Side-chain edits in a minibinder for a UbiX family flavin prenyltransferase

A leucine on one strand of the target offered its backbone to two binder asparagines at once, in a site that also included several tyrosines, a helix and charged loops. The target was a UbiX family flavin prenyltransferase from Thermoproteota, and the binder was a helical protein of 73 residues. All structures and binding effects here came from computation, not measurement.

Target sequence: MIDSRRSEVLKVFLGITGASGCVLAIRFAELLKKLNSYIVASYTSNALLVADSECVSREWFISKLGEYVDELYDENRIDASIASSSNTLDVYTLIPASIKTLALIVNGIGSNLITRAILNGLRMKRKVIAIVRESPLGEIELKILYRAARAGIIIIPAVIGFYAYPQNLGDIVDFIIGKVFDVLELQHSLYRRWKSAKETKTQDPCQILYGSKDS

Starting binder: GEYELSAEEAAKRVRRRLRDLGDSPEARRLRRRGLRLIREVASGGDGSDRFYAKANRELNEAHRRIHDAIQRQ

Structure prediction before any mutation:
């Protein structure tokens, strides 16, 4: 019997909500496209406001994301078939996840396509992953994050792993997305692993910031 | 607007995927529906956000069915 390593296409939901980090959504979609994944994405109006502020424009964001995803919906298409348990995907993600969206989910409020899709993913026992970008975090936010974790959402904070020796913004983005790939058990080389062979020519963060040559 | 842009991008995705679709009876039905939806977006309908939002949804669903058919080939 011939083993086909191309037999199964990963189907991923990508919910994009109103937190800083629109570029994370695009990079995740790009990388999943390279893996021949089937990507269904939806964005909130607040995500478009964030894109206007940090990601060229909402038009650029929609067009760029559309290069990588297979289906793209605004949040108001609650009648889309992906909100139904009969069309359950393999993995559900919120990238980035706003605290507002997590609060709705942990209270069972399926008020838009994204919250309905995530609630379906949780109900059907699929992996649900959220990249959270919020600072500072007070007791209110921490209680919501705790409840999200108790509901089965894997929380990945959008934080910098300095031990990975990021050389540029792309390396920082790829560290965060690499943690999602780790949870999905996907092979990747997006960031320097703690025990990997040392690259003697790669500068650490202190060398980059303070190791300037004589002027 | 954004609704028109979304529908136009969905039409492009369907058009690209149709290139990989074979000639079975199912494939012929999917091709006919995909091409009809693409023409509807090109026509612009009544130009409303409602028209484009509906077109976007139907094109995304068509894309999924075409994708699934291609995987079975």
């Amino acid at each position: 019997m011939i083993d086909s390593r191309r037999s199964e296409v990963l189907k991923v939901f990508l919910g994009i909500t109103g937190a800083s980090g629109c570029v994370l959504a695009i990079r995740f979609a790009e990388l999943l496209k390279k893996l021949n994944s089937y990507i269904v994405a939806s964005y909130t109006s607040n995500a478009l406001l964030v894109a206007d502020s940090e990601c060229v424009s909402r038009e650029w964001f929609i067009s760029k994301l559309g290069e990588y995803v297979d289906e793209l919906y605004d949040e108001n298409r609650i009648d889309a078939s992906i909100a139904s348990s009969s069309n359950t995907l393999d993995v559900y993600t919120l990238i980035p996840a706003s605290i507002k969206t997590l609060a709705l989910i942990v209270n069972g409020i399926g008020s838009n396509l994204i919250t309905r899709a995530i609630l379906n993913g949780l109900r059907m026992k699929r992996k649900v992953i959220a990249i959270v970008r919020e600072s500072p975090l007070g007791e209110i936010e921490l209680k919501i994050l705790y409840r999200a974790a108790r509901a089965g959402i894997i929380i990945i904070p959008a934080v910098i792993g300095f031990y990975a020796y990021p050389q540029n913004l792309g390396d920082i983005v790829d560290f965060i997305i690499g943690k999602v790939f780790d949870v999905l058990e996907l092979q990747h080389s997006l960031y320097r692993r703690w025990k990997s062979a040392k690259e003697t020519k790669t500068q650490d963060p202190c060398q980059i910031l303070y190791g300037s040559k004589d002027s | 607007g954004e609704y028109e842009l979304s529908a136009e991008e969905a039409a492009k995705r369907v058009r690209r995927r149709l290139r990989d679709l074979g000639d079975s009876p199912e494939a012929r039905r999917l091709r006919r529906r995909g091409l009809r939806l693409i023409r509807e977006v090109a026509s612009g309908g009544d130009g409303s956000d409602r028209f484009y939002a509906k077109a976007n949804r139907e094109l995304n669903e068509a894309h999924r069915r075409i994708h699934d058919a291609i995987q079975r080939q």

That leucine was target L72. Binder helix 3 lay along its strand and reached target Y38, while binder helix 1 rested against the target helix bearing E59 and I62. Each mutant was made from the current lead and compared with it, beginning with the starting binder.

1. D68Y replaced an aspartate late in binder helix 3 that only grazed target K11. As a result, much of the predicted affinity was lost, and the starting binder remained the current lead. The mutant could not be placed reliably on the target, so its contacts offered no explanation. A bulky ring may have fitted poorly where a small acid could sit near a lysine.

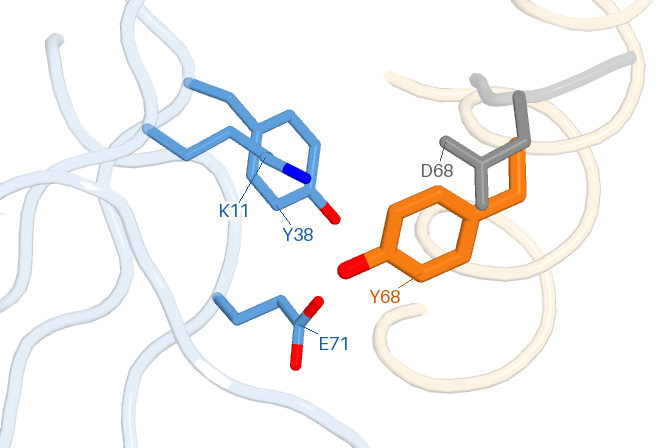
D68Y near target K11, Y38 and E71, with the old side chain in gray, the new one in orange and target residues in blue. In every panel, a dashed line is a polar contact in that particular model; a bond that most other predictions lack is treated as absent in the text.

2. N60Y changed a helix 3 asparagine that lay against target E71 and Y73 and hydrogen-bonded to the backbone of L72. Introducing it sharply lowered predicted affinity, and the edit was dropped. Again no dependable bound arrangement emerged. A short amide can approach a strand closely enough to bond with its backbone, and tyrosine was probably too large to do the same.

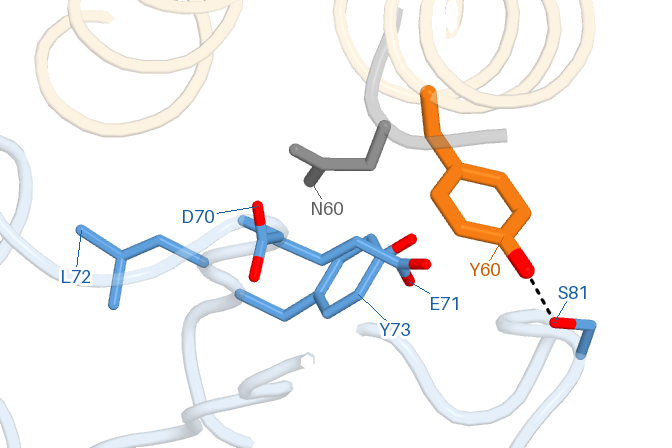
N60Y beside target E71, L72 and Y73.

3. R57D reversed the charge of a helix 3 arginine that formed a salt bridge with target D79 but also sat near the positive target R77. The mutant showed better predicted binding and became the current lead. Binder D57 paired with target R77, and binder R64 gained a hydrogen bond to target Y73. Turning a repulsion into an attraction plausibly helped in this background, although it meant trading one salt bridge for another.

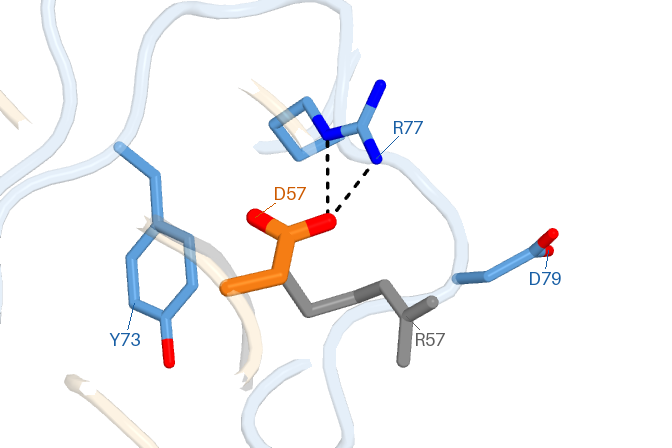
R57D with target Y73, R77 and D79.

4. S6L enlarged a helix 1 serine that scarcely reached target Y43 and I62. The edit rendered the binder far more potent in predicted binding and was carried forward with R57D. Binder L6 nestled against target Y43, I62 and L72. Elsewhere, binder Y3 gained a hydrogen bond to target D74, while the salt bridges from binder R17 to target D70 and from binder D68 to target K11 disappeared. Covering a hydrophobic patch between the target's helix and strands apparently outweighed those losses.

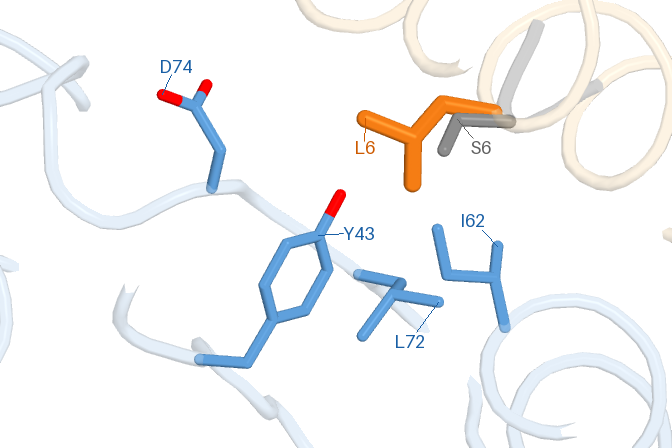
S6L among target Y43, I62, L72 and D74.

5. P25R replaced a proline in binder helix 2 that had no lasting contact with the target. It made essentially no difference to modelled complex formation and was not kept. The arginine found no stable partner either, presumably because this position lay away from the interface.

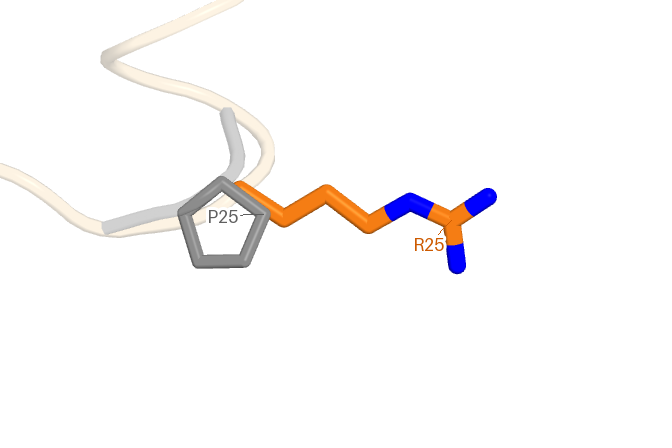
P25R, with no target residue near enough to be drawn.

6. N60M put a flexible, nonpolar side chain in place of the binder asparagine that touched target E71 and Y73 and bonded to the L72 backbone. Predicted affinity fell steeply as a result, and the current lead stood. Methionine touched all three target residues but could not make the hydrogen bond. Binder N56 also lost its bond to target L72, and binder R64 no longer rested on target Y38 and E71. Together with N60Y, this suggested that the small amide held helix 3 in register in a way that nonpolar contact could not.

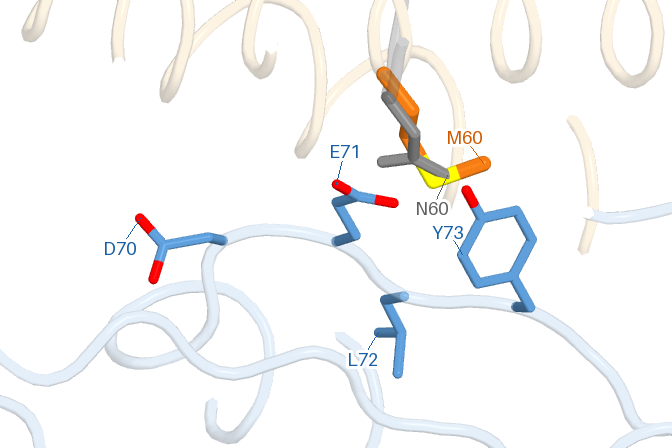
N60M alongside target D70, E71, L72 and Y73.

7. E2D/N56R edited both contacting helices. Binder E2 had hydrogen-bonded to target Y43 while lying near the like-charged D74, and binder N56 had bonded to the backbone of target L72. Introducing the pair greatly lowered computed affinity, and neither edit was kept. The shorter D2 only brushed target Y43, L48, R58 and I62. Binder R56 gave up the backbone bond, leaned on target Y73 and paired with target D74, but came close to target R77. Either lost hydrogen bond, or the new repulsion, could have been responsible.

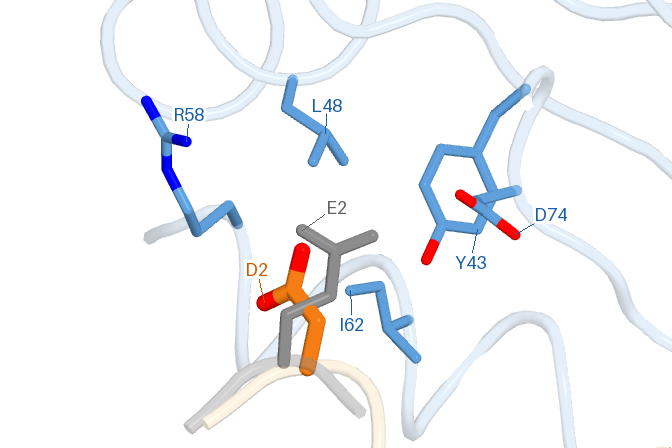
E2D near target Y43, L48, R58, I62 and D74.

8. D57R restored the original arginine, now in a binder carrying L6, and removed the aspartate's salt bridge to target R77. The mutant showed about the same predicted binding, so the current lead retained D57. Binder R57 lay against target R77 and paired with target D79. Since the target offered a partner for either charge, the earlier advantage of aspartate seemed to depend on the rest of the interface.

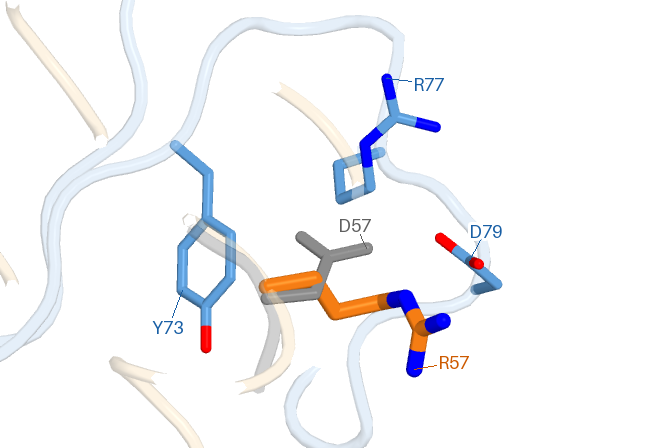
D57R with target Y73, R77 and D79.

9. E2H/R64K altered the binder glutamate bonded to target Y43 and a well-connected helix 3 arginine. That arginine had lain against target Y38 and E71, with a salt bridge to E71 and a hydrogen bond to S81. The pair rendered the binder less potent in predicted binding and was set aside. Binder H2 kept the bond to target Y43 and touched I62, whereas binder K64 made only glancing contact with target Y38, E71 and N87. Lysine lacks arginine's broad, flat hydrogen-bonding group, which was a plausible cause, although the two edits were not separated.

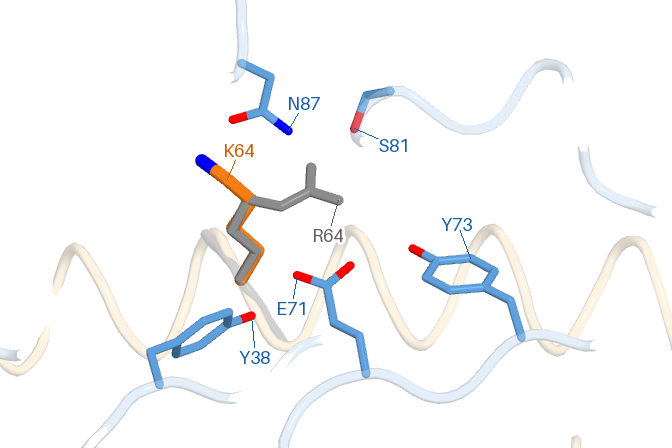
R64K among target Y38, E71, Y73, S81 and N87.

10. E9L/H63N replaced a helix 1 glutamate that touched and hydrogen-bonded to target S63, and a helix 3 histidine that rested on target Y38 and D70. The consequence for modelled complex formation was a gain, and both edits joined the current lead. Binder L9 lay on target I62 and S63, and binder N63 bonded to the backbone of target D70. The salt bridges from binder R17 to target D70 and from binder D68 to target K11 returned, and the backbone of binder R64 bonded to target Y38. Wider nonpolar coverage and another amide on the target backbone may both have helped, but neither edit could be credited alone.

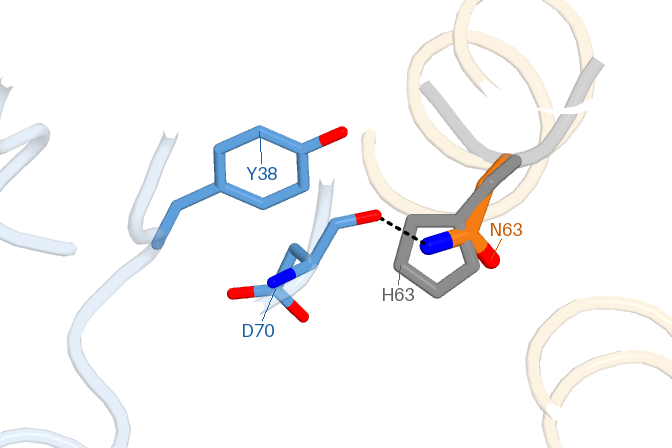
H63N beside target Y38 and D70.

11. L5Q/L6Y exchanged two helix 1 leucines, the first in contact with target E59 and I62, the second with target Y43 and L72. A large share of predicted affinity was lost as a result, and both leucines stayed. Binder Q5 held only target I62, while binder Y6 hydrogen-bonded to target Y43 and touched Y43, I62, L72 and D74. Binder R64 gained a bond to target Y73, but binder E2 lost its hold on target Y43 and binder L9 left target I62. The larger ring may have displaced its neighbours, or glutamine may have been too polar for the patch.

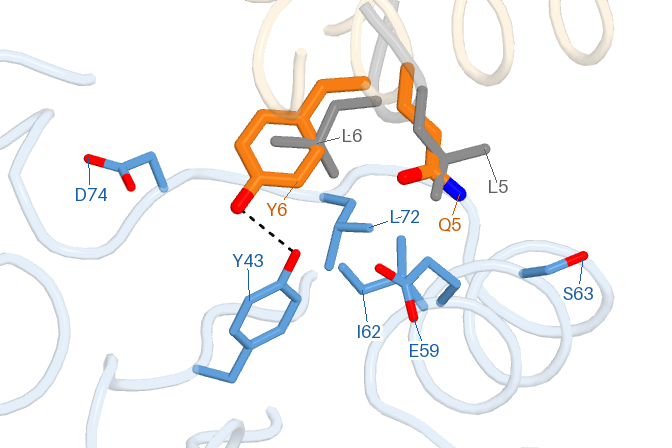
L5Q/L6Y facing target Y43, E59, I62, L72 and D74.

12. E2M removed the charge from the binder residue that lay against target Y43 and hydrogen-bonded to it. Introducing methionine kept predicted affinity about where it was, and the current lead was unchanged. Binder M2 settled on target R58 and I62 instead, so nonpolar contact with the target helix probably compensated for the lost bond.

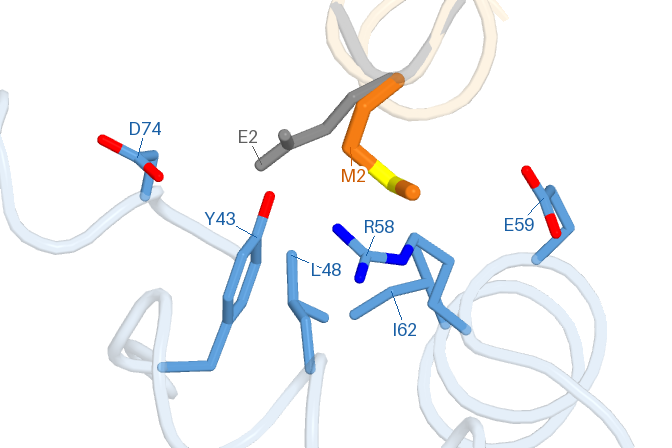
E2M near target Y43, R58, E59 and I62.

13. K12R/H67F changed a helix 1 lysine with no persistent target contact and a helix 3 histidine that rested on target V9 and Y38. The mutant showed essentially unchanged predicted binding and was not adopted. Binder R12 remained unengaged, and binder F67 touched the same residues as the histidine, suggesting that one ring could stand in for the other.

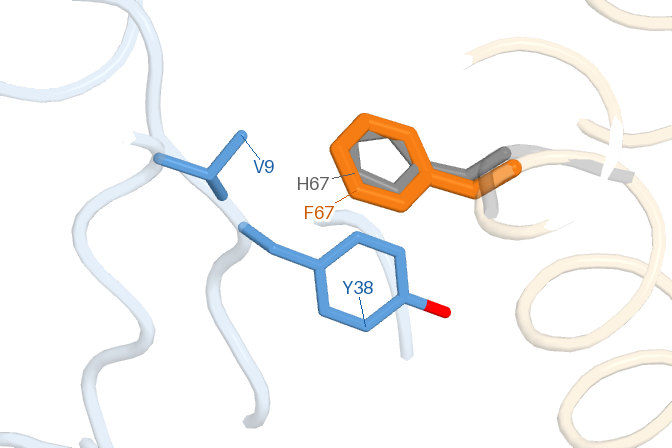
H67F with target V9 and Y38.

14. D49A/A62V edited two helix 3 residues, neither in regular contact with the target. The pair rendered the binder neither more nor less potent in predicted binding and was left behind. The new side chains also stayed clear of the target, so their added nonpolar character presumably had nothing to act on.

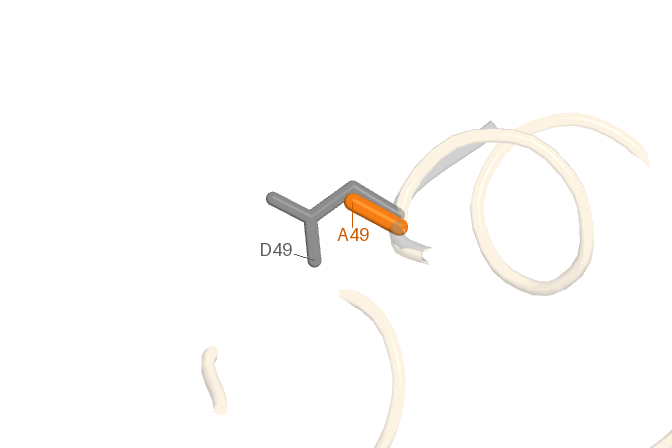
D49A, with no target residue within drawing distance.

15. L9I/R13L altered successive turns of helix 1. Binder L9 had covered target I62 and S63, and binder R13 had lain against target D70 while bonding to the backbones of G66 and D70. The effect on modelled complex formation was a loss, and the current lead stood. Binder I9 touched target I62 and G66, and binder L13 still met target D70 but made neither hydrogen bond. The salt bridge from binder D68 to target K11 also vanished. Leucine's lack of side-chain donors was a likely cause, though the branched isoleucine may have contributed.

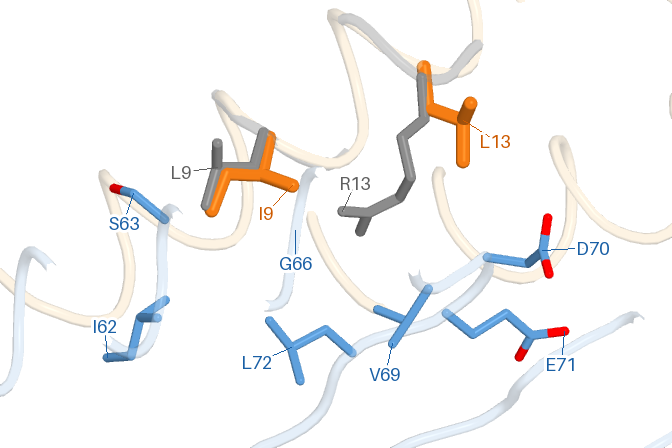
L9I/R13L along target I62, S63, G66 and D70.

16. H67F, this time alone, replaced the binder histidine lying on target V9 and Y38. Predicted affinity was neither gained nor lost to any clear degree, and histidine was retained. Phenylalanine again made the same contacts, which implied that the ring's surface mattered more here than its nitrogens.

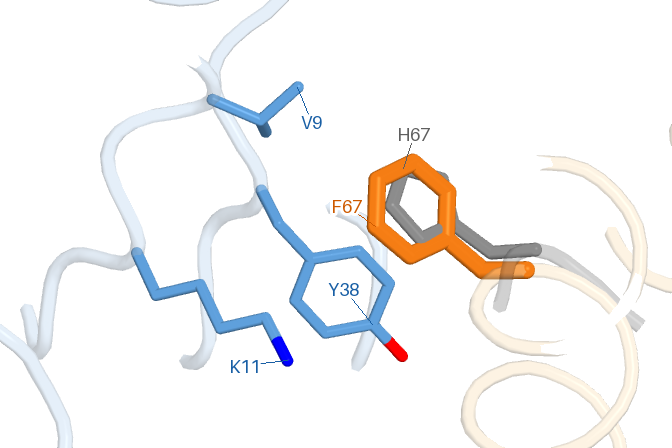
H67F near target V9, K11 and Y38.

17. N56D turned a helix 3 amide that bonded to the backbone of target L72 into an acid of similar size. Introducing it lowered predicted affinity, and it was not kept. Binder D56 lost the backbone bond and paired with target R77, while binder D57 now lay near the like-charged target D79. Aspartate lacks asparagine's donor group, and the new salt bridge apparently did not repay the missing bond and the added repulsion.

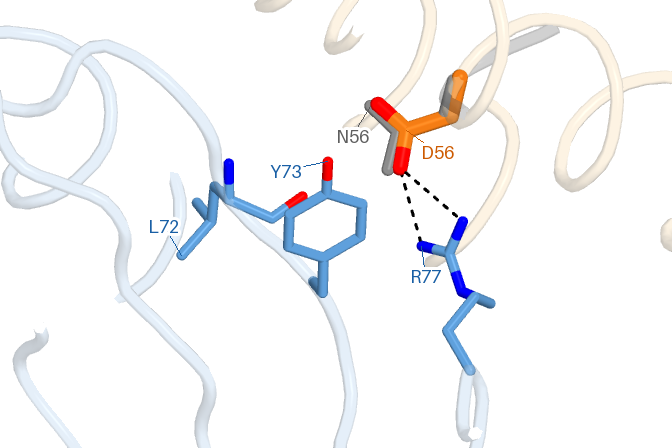
N56D beside target L72, Y73 and R77.

The best design overall was mutant 10, which carried S6L/E9L/R57D/H63N relative to the start. It was predicted to bind far better than the starting binder, and its interface was modelled with confidence.

Final binder: GEYELLAELAAKRVRRRLRDLGDSPEARRLRRRGLRLIREVASGGDGSDRFYAKANDELNEANRRIHDAIQRQ

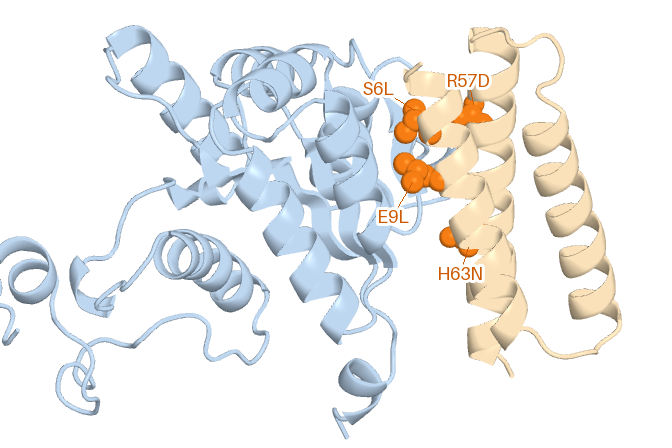
The whole final complex, with the target in pale blue, the binder in pale orange and side chains that differ from the start as orange spheres.

On binder helix 1, the predictions favored leucines at positions 5, 6 and 9, covering the patch around target Y43, I62 and L72. The evidence was clearest for L6, the only one edited alone. Along the target backbone from G66 to L72, they favored hydrogen-bonding side chains: arginine at binder position 13 and asparagines at 56, 60 and 63, with single edits supporting 56 and 60. Farther along helix 3, they favored keeping binder R64 against target Y38, E71 and S81, and binder D68 near target K11.

Binder position 2 accepted glutamate or methionine, 57 accepted either charge once L6 was present, and 67 accepted either ring tried. Edits away from the interface changed little. The predictions disfavored tyrosine at 60 or 68, the more polar pair at 5 and 6, and every mutant that gave up a hydrogen bond to the target backbone, even when it received nonpolar contact or a salt bridge in exchange.